# Designing a minibinder for an ACT domain-containing protein

The target is an ACT domain-containing protein from Actinomycetota.

Target sequence: MPVQQLTVFLENQTGRLAEVTRILKEADINLKGFSTTEARDYGILRLIVSNTETARMKLKEAGFTTHIADAICIKVEDKPGELYKILELLAGEKINIDYIYVIADTRLVLSVSDIEKTESILKKNGAALC

Starting binder sequence: SKERKREFRERLKKLAKYVKMYLILEKVHLKSGVNLGRDLRDLKKGIIEEYPEELKGMKEFFEKDPDLDPEERKRLIKIVEEFLKELNQ

Modelled complex:
């Protein structure tokens, strides 16, 4: 099953990341994982949280622009070659991965264009979906 | 009302910042090896969801801004036109 990713768009100002995490803390929202990208005067923060809609609402109230989108979550054993097997499988099926990042408990979040097709391939090949 | 006009103007200013962010991210995406295509789509969708009424006035907002470089103004207006096109679908 896909997970929900909450993307937050940040002005690159001192304290913006701290403000986001404070809002999550005050709303009692667990941060399961995140990824950041910096682009000149702006930041892109991608979040996996325990309550995505509440997080979206609280961040919207604080003036942040956000978006919720589906992403694929897989659990990969912490052994040599396990990630390679998955990436090689997806490459063989010509699935493009836009980005990938690690979250808690040896899970990976993958952004792909065709979530349904990618999940089907992963399931057929015994990958553990979160 | 005076309060609603003030609120709308403040939301226009916030929207202007995010449209400018979109322009910068687009330049980074095209110029560097960083793939921001998904993030650009997510920002556009977030803007359209949050500021649908403000988008309708955003062309005029940028047209009247005296501090914008003419080329930057032209590109910002083009972005607003693209967002309005998607909003109206």
């Amino acid at each position: 099953m896909p997970v929900q990713q909450l993307t937050v768009f940040l002005e690159n100002q001192t304290g913006r990341l701290a403000e986001v995490t404070r809002i999550l803390k005050e709303a009692d929202i667990n941060l399961k994982g995140f990824s950041t990208t910096e682009a000149r005067d702006y930041g892109i923060l991608r979040l996996i949280v325990s309550n995505t809609e509440t997080a979206r609402m609280k961040l919207k109230e604080a003036g942040f622009t956000t978006h919720i989108a589906d992403a694929i979550c897989i659990k990969v054993e912490d052994k040599p070659g396990e990630l390679y097997k998955i990436l090689e499988l997806l490459a063989g099926e010509k699935i493009n991965i836009d980005y990938i990042y690690v979250i808690a408990d040896t899970r990976l979040v993958l952004s792909v264009s065709d979530i349904e097709k990618t999940e089907s391939i992963l399931k057929k090949n015994g990958a553990a979906l979160c | 009302s005076k309060e609603r006009k003030r609120e709308f103007r403040e939301r226009l200013k916030k929207l202007a910042k995010y449209v400018k962010m979109y322009l910068i991210l687009e330049k980074v995406h095209l110029k560097s090896g960083v793939n921001l295509g998904r993030d650009l789509r997510d920002l556009k969708k977030g803007i359209i969801e949050e500021y649908p009424e403000e988008l309708k006035g955003m062309k005029e907002f940028f047209e009247k801004d005296p501090d914008l470089d003419p080329e930057e103004r032209k590109r910002l207006i083009k972005i607003v036109e693209e967002f309005l096109k998607e909003l109206n679908q």

All structures here, and all judgments of whether binding rises, falls or holds steady, are computed rather than measured.

## The two helices and the target's strands

Trial 1. In the binder's second helix, D39 touches target I44 and forms a salt bridge with target R46, while L43 rests against target F9. What would you expect D39N/L43M to do to predicted binding?

Result: A large decline, so the starting design remains the baseline, the best design so far. The variant has no reliably modelled pose. Asparagine cannot form the salt bridge and methionine is more flexible than leucine, but either replacement could be responsible.

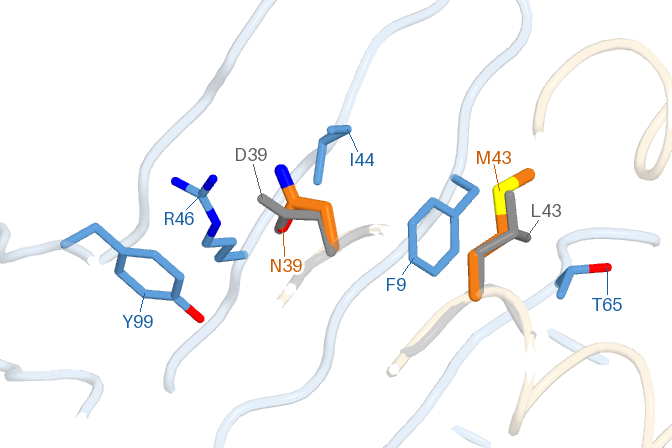
D39N/L43M laid onto the baseline pose near target F9, I44 and R46, with old side chains gray, new ones orange and target residues blue. Throughout, dashed lines are the polar contacts of just the one model drawn; the text follows the consensus of the predictions, so the two can differ.

Trial 2. Y18, in the binder's first helix, lies against target T65 and hydrogen-bonds to the backbone of G63 and T65. Binder I47 only grazes T65. Is Y18T/I47N predicted to be a stronger binder than the baseline?

Result: No, weaker. Both new residues hardly reach T65, and smaller contact changes appear elsewhere. Threonine is probably too short to supply tyrosine's hydrogen bonds, though I47N may also contribute.

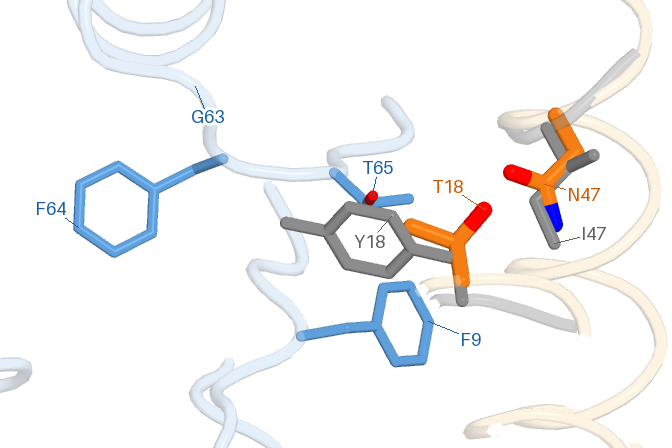
Y18T/I47N near target F9, G63 and T65.

Trial 3. In the first helix, binder K17 forms a salt bridge with target E11, and binder L25 touches target I44. Does K17Y/L25F give better predicted affinity than the baseline?

Result: No, poorer. Y17 meets target Y42, and F25 spreads across target A39, Y42, G43 and I44. However, the salt bridge disappears, and binder V28 loses touch with target A39 and R40. The added aromatic bulk may come at the expense of neighboring contacts.

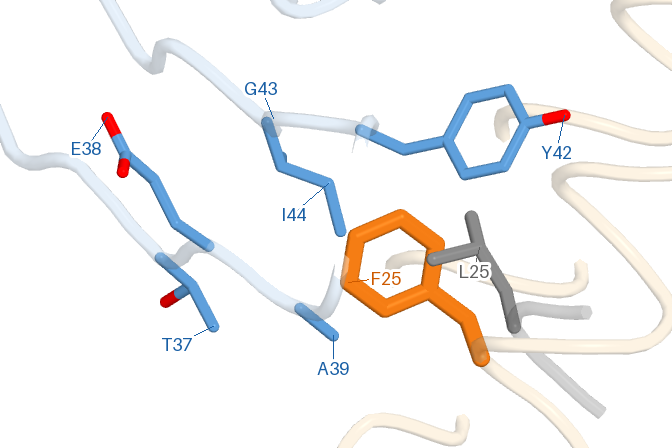
L25F beside target A39, Y42, G43 and I44.

Trial 4. Binder R38, in the second helix, touches target Y99 and hydrogen-bonds to S111 and the D70 backbone. Its neighbor D39 pairs with target R46. What predicted outcome would you anticipate for R38S/D39W?

Result: A steep decline, with no dependable pose. Serine lacks arginine's reach, and tryptophan puts a bulky, neutral ring where an acid met a positive charge. As in trial 1, losing that salt bridge is a plausible but unisolated cause.

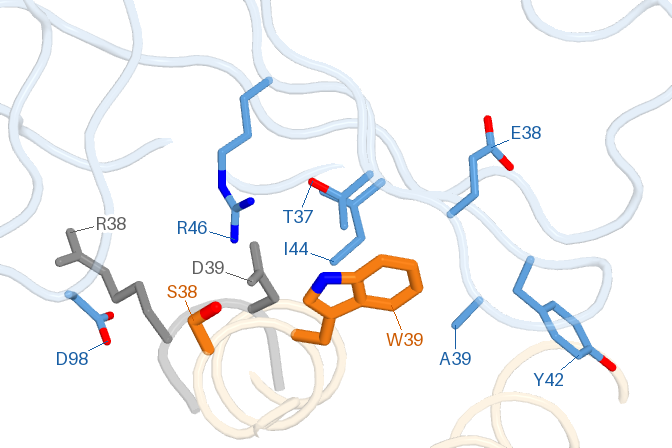
R38S/D39W near target I44, R46 and D98.

Trial 5. Binder G46, also in the second helix, skims target T65, T66 and H67. Is G46L modelled as a stronger binder than the baseline?

Result: No, far weaker, and its position on the target is uncertain. The helix likely passes too close to the target here to accommodate a side chain as large as leucine.

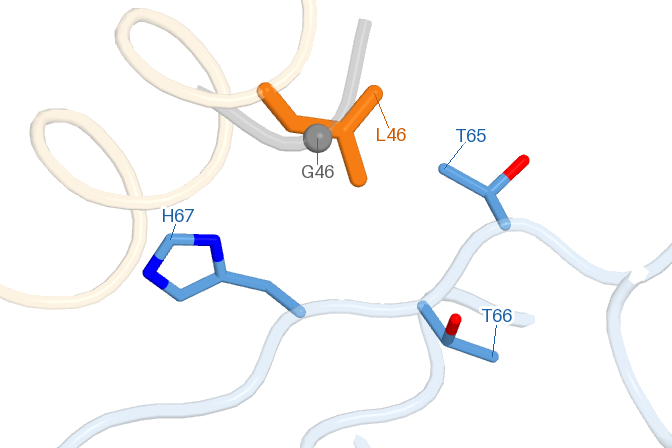
G46L beside target T65, T66 and H67.

## Around the target's F9 and H67

Trial 6. Binder V28, in the first helix, touches target A39 and R40. Binder D42, in the second, touches target F9 and H67. Does V28M/D42S improve predicted affinity over the baseline?

Result: No, it is poorer. S42 keeps the aspartate's partners, but M28 retains only A39, and binder R38 leaves target Y99 while gaining a hydrogen bond to the V112 backbone. The lost contacts or the lost negative charge could account for the decline.

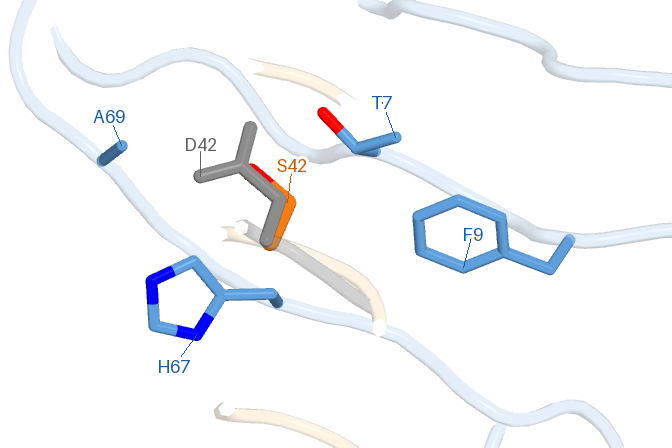
D42S beside target F9 and H67.

Trial 7. Binder D42 again starts against target F9 and H67. If you try D42N alone, what happens to predicted binding?

Result: A decline. N42 stays against H67 but loses F9. Because asparagine is nearly the same size as aspartate, the charge or hydrogen-bonding pattern may matter. D42 has no salt bridge to the target, however, so the contacts leave this preference partly unexplained.

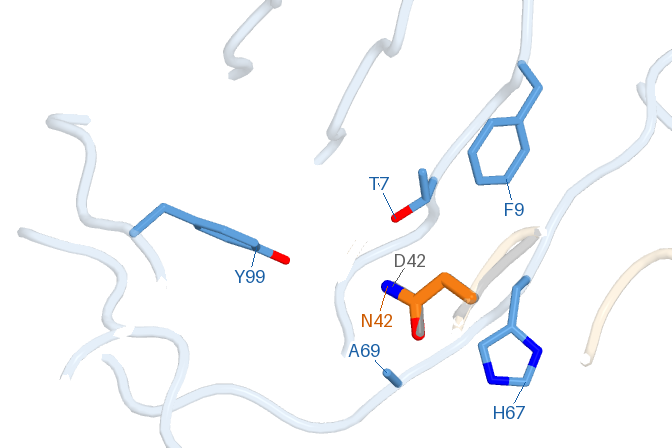
D42N near target F9 and H67.

Trial 8. Binder K17 pairs with target E11, and binder L43 sits against target F9. Is K17E/L43Q expected to bind more strongly than the baseline?

Result: No, much more weakly, and no trustworthy pose emerges. E17 would face a like charge, while Q43 would bring a polar amide to an aromatic surface. Either mismatch could be costly.

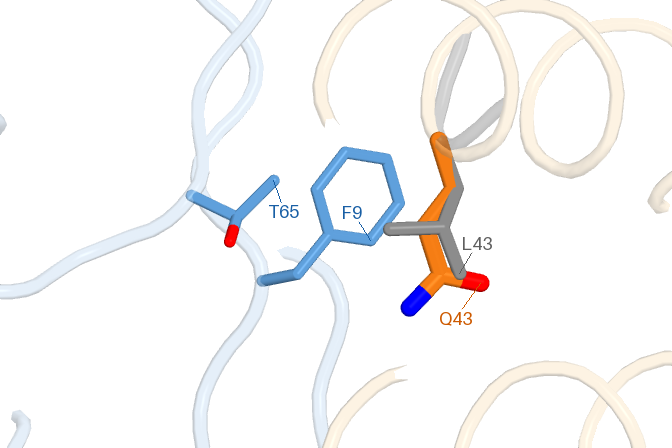
L43Q near target F9 and T65.

## The edges of the interface

Trial 9. Binder I24, in the first helix, touches target R40 and Y42. Binder E50, in the second, lies against target K60 and forms a salt bridge with it. Does I24V/E50Y give better computed affinity than the baseline?

Result: Yes, better, and this variant becomes the baseline. V24 keeps the same partners, although binder V28 loses target R40. Y50 gives up the salt bridge but lies against target K60, T65 and T66 and hydrogen-bonds to T66. This broader contact is the likelier source of the gain, though neither replacement is tested alone.

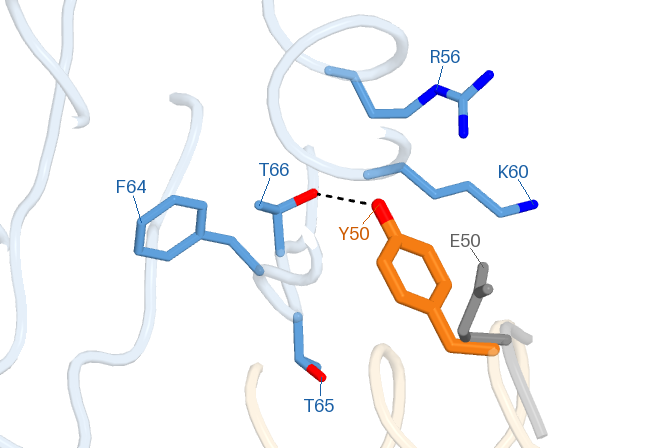
E50Y beside target K60, T65 and T66.

Trial 10. Binder Y18 now touches target F9 and T65 and still hydrogen-bonds to the G63 and T65 backbone. N35, in a binder loop, brushes target D98. How would you expect Y18P/N35F to affect modelled binding?

Result: A large decline, without a credible pose. Proline removes the ring and hydroxyl and tends to disrupt helices. This fits trial 2 in suggesting that Y18 matters, although placing phenylalanine near an acid may also hurt.

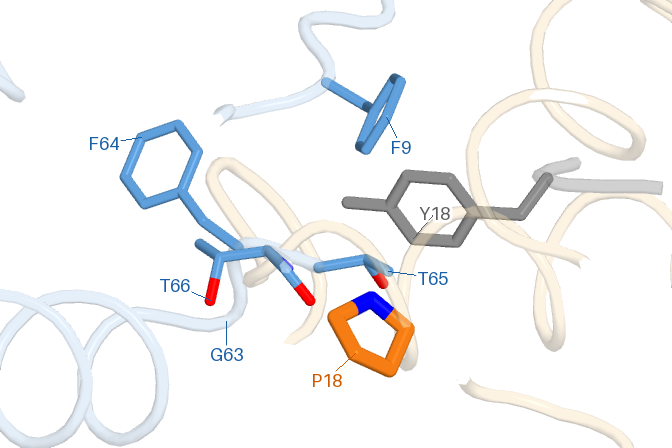
Y18P laid onto the baseline pose near target F9, G63 and T65.

Trial 11. Binder loop residue L36 makes only slight contact with target T37 and I44, while binder L43 meets target F9. Is L36D/L43I a stronger predicted binder than the baseline?

Result: No, far weaker. D36 finds no stable partner, and I43 touches target F9 and I44. The binder shifts, and its Y18 loses its hold on target G63 and T65. Isoleucine's different branching or the new charge in the loop may displace it.

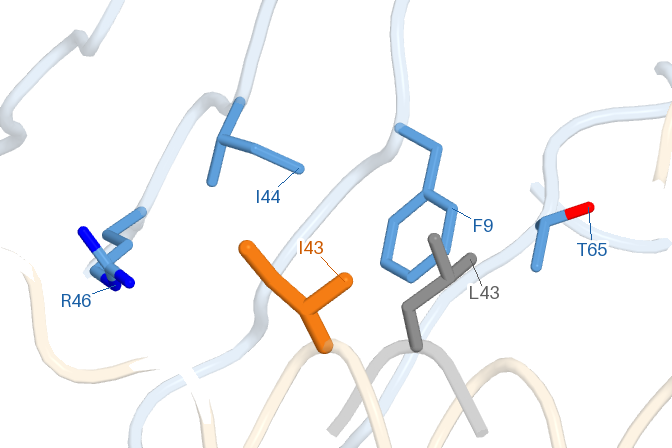
L43I beside target F9 and I44.

Trial 12. Binder M21, in the first helix, contacts target F9 and Y42. Binder R38 now lies against target D98 and Y99, forming a salt bridge with D98 and a hydrogen bond to the V112 backbone. Does M21S/R38A raise predicted affinity above the baseline?

Result: No, it falls sharply, and the pose is unresolved. Both new side chains are probably too short to reach the old partners, so hydrophobic and charged contacts would be lost together.

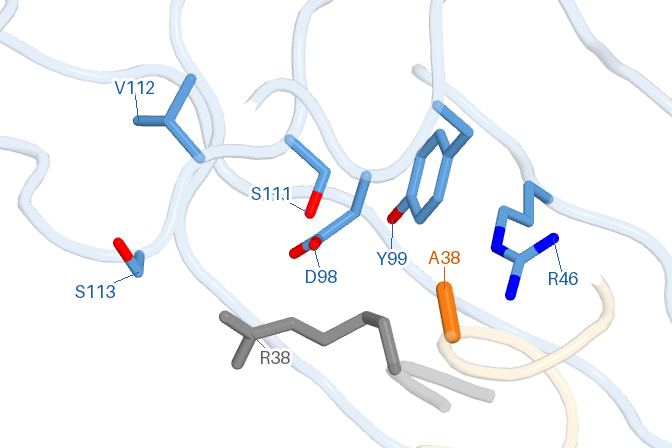
R38A near target D98, Y99 and V112.

## The target's R40 loop and central strands

Trial 13. Binder K27, in the first helix, sits close to target R40, which is also positively charged. What predicted effect would you anticipate from K27E?

Result: An improvement, and K27E joins the baseline. E27 forms a salt bridge with R40, although binder Y50 loses some contact with target T66. Turning repulsion into attraction is the likely reason for the gain.

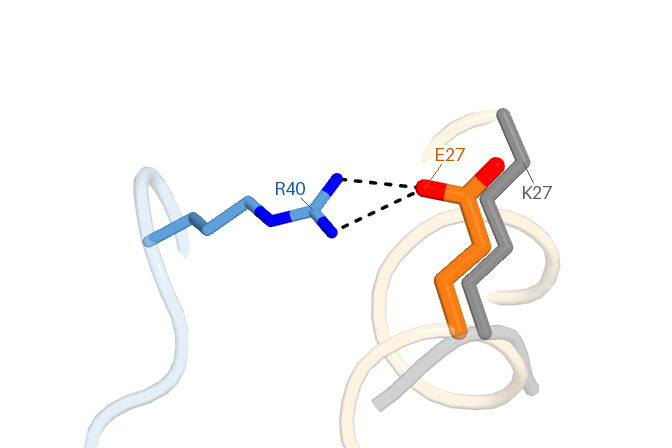
K27E beside target R40.

Trial 14. Binder E27 pairs with target R40, and binder D42 touches target F9 and H67. Is E27R/D42L predicted to bind more strongly than the baseline?

Result: No, far more weakly. R27 has no lasting contact, and L42 trades target F9 for A69 while keeping H67. Binder R38 also leaves target D98 and V112 for D70 and S111. Trials 7 and 13 suggest that both replacements hurt, since each removes a favored acid.

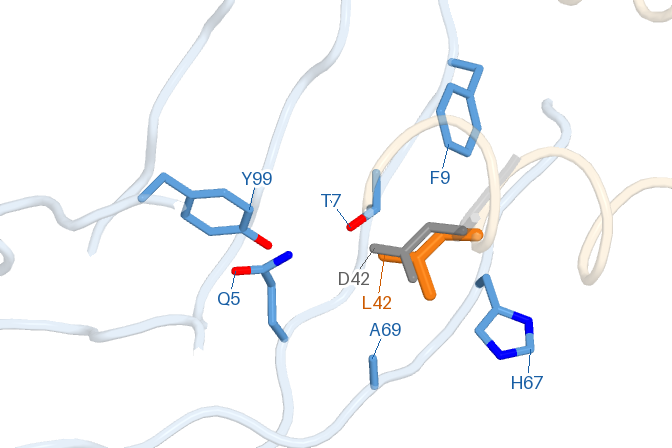
D42L near target F9, H67 and A69.

Trial 15. Binder L43 rests against target F9. Does L43W alone give better modelled affinity than the baseline?

Result: No, much poorer, with no reliable pose. Tryptophan is probably too bulky for this space. Variants carrying methionine, glutamine or isoleucine here also fare badly, alongside other replacements, which suggests a close fit to leucine's shape.

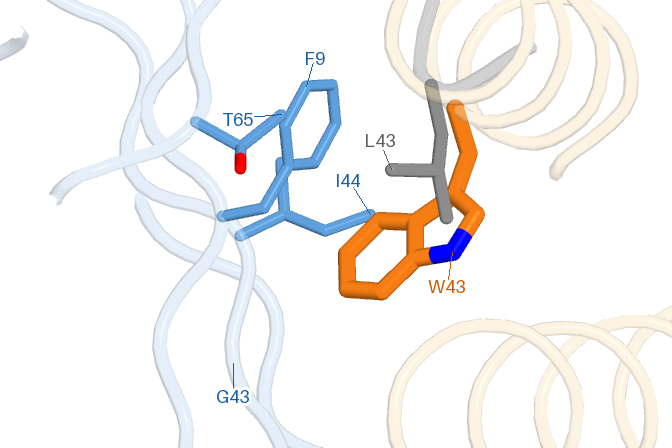
L43W near target F9, G43 and I44.

Trial 16. Binder G46 lightly touches target T65, T66 and H67, while V80, in the binder's fourth helix, has no persistent target contact. What would you expect G46A/V80A to do to predicted binding?

Result: An improvement, and both replacements are kept. A46 reaches target F9, while A80 still has no steady partner. Binder Y18 trades its hydrogen bonds to the target backbone for one to T65, binder Y51 also bonds to T65, and Y50 regains its fuller contact with T66. Binder V28 loses target A39. A methyl group may fill a gap too small for leucine and steady the helix, though an indirect effect of V80A cannot be excluded.

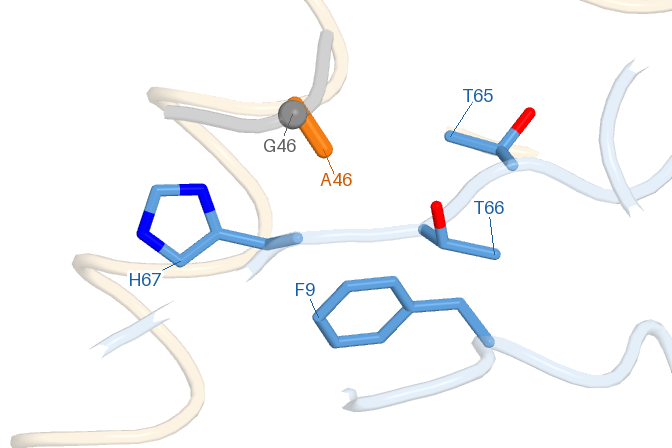
G46A near target F9, T65, T66 and H67.

## The whole interface

The best design carries I24V/K27E/G46A/E50Y/V80A. It has a confidently modelled interface and is predicted to bind far better than the starting design.

Final binder sequence: SKERKREFRERLKKLAKYVKMYLVLEEVHLKSGVNLGRDLRDLKKAIIEYYPEELKGMKEFFEKDPDLDPEERKRLIKIAEEFLKELNQ

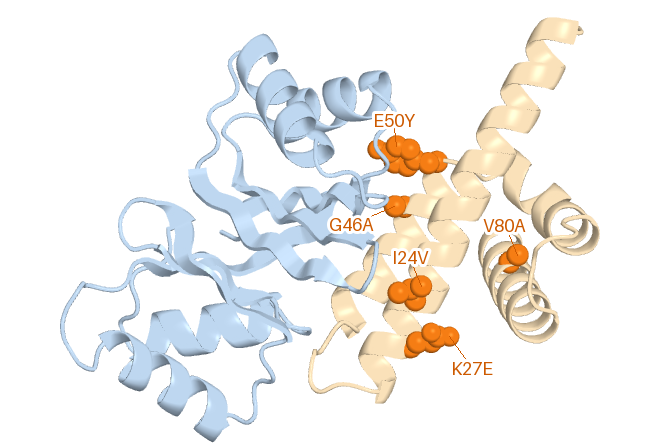
The final complex, with the target pale blue, the binder pale orange and side chains that differ from the start as orange spheres.

The predictions favor a closely fitted hydrophobic center. Binder Y18, M21, L43 and A46 surround target F9, while M21 and V24 meet target Y42 and L25 meets target I44. Size appears critical: leucine suits binder position 43, and position 46 accepts alanine.

Around that center, they favor complementary charges, with binder E27 facing target R40, binder D39 facing target R46, and binder R38 facing target D98. Aspartate is also preferred at binder position 42, beside target H67. Along the target's T65 and T66, binder tyrosines 18, 50 and 51 supply hydrogen bonds, with Y18 and Y50 adding broad ring contact.

The clearest things to avoid, according to the predictions, are excess bulk at binder positions 43 and 46, a positive charge at 27, and loss of the acid at 42. Shortening binder Y18, M21 or R38, or neutralizing D39, also looks unfavorable, though that evidence comes only from paired replacements.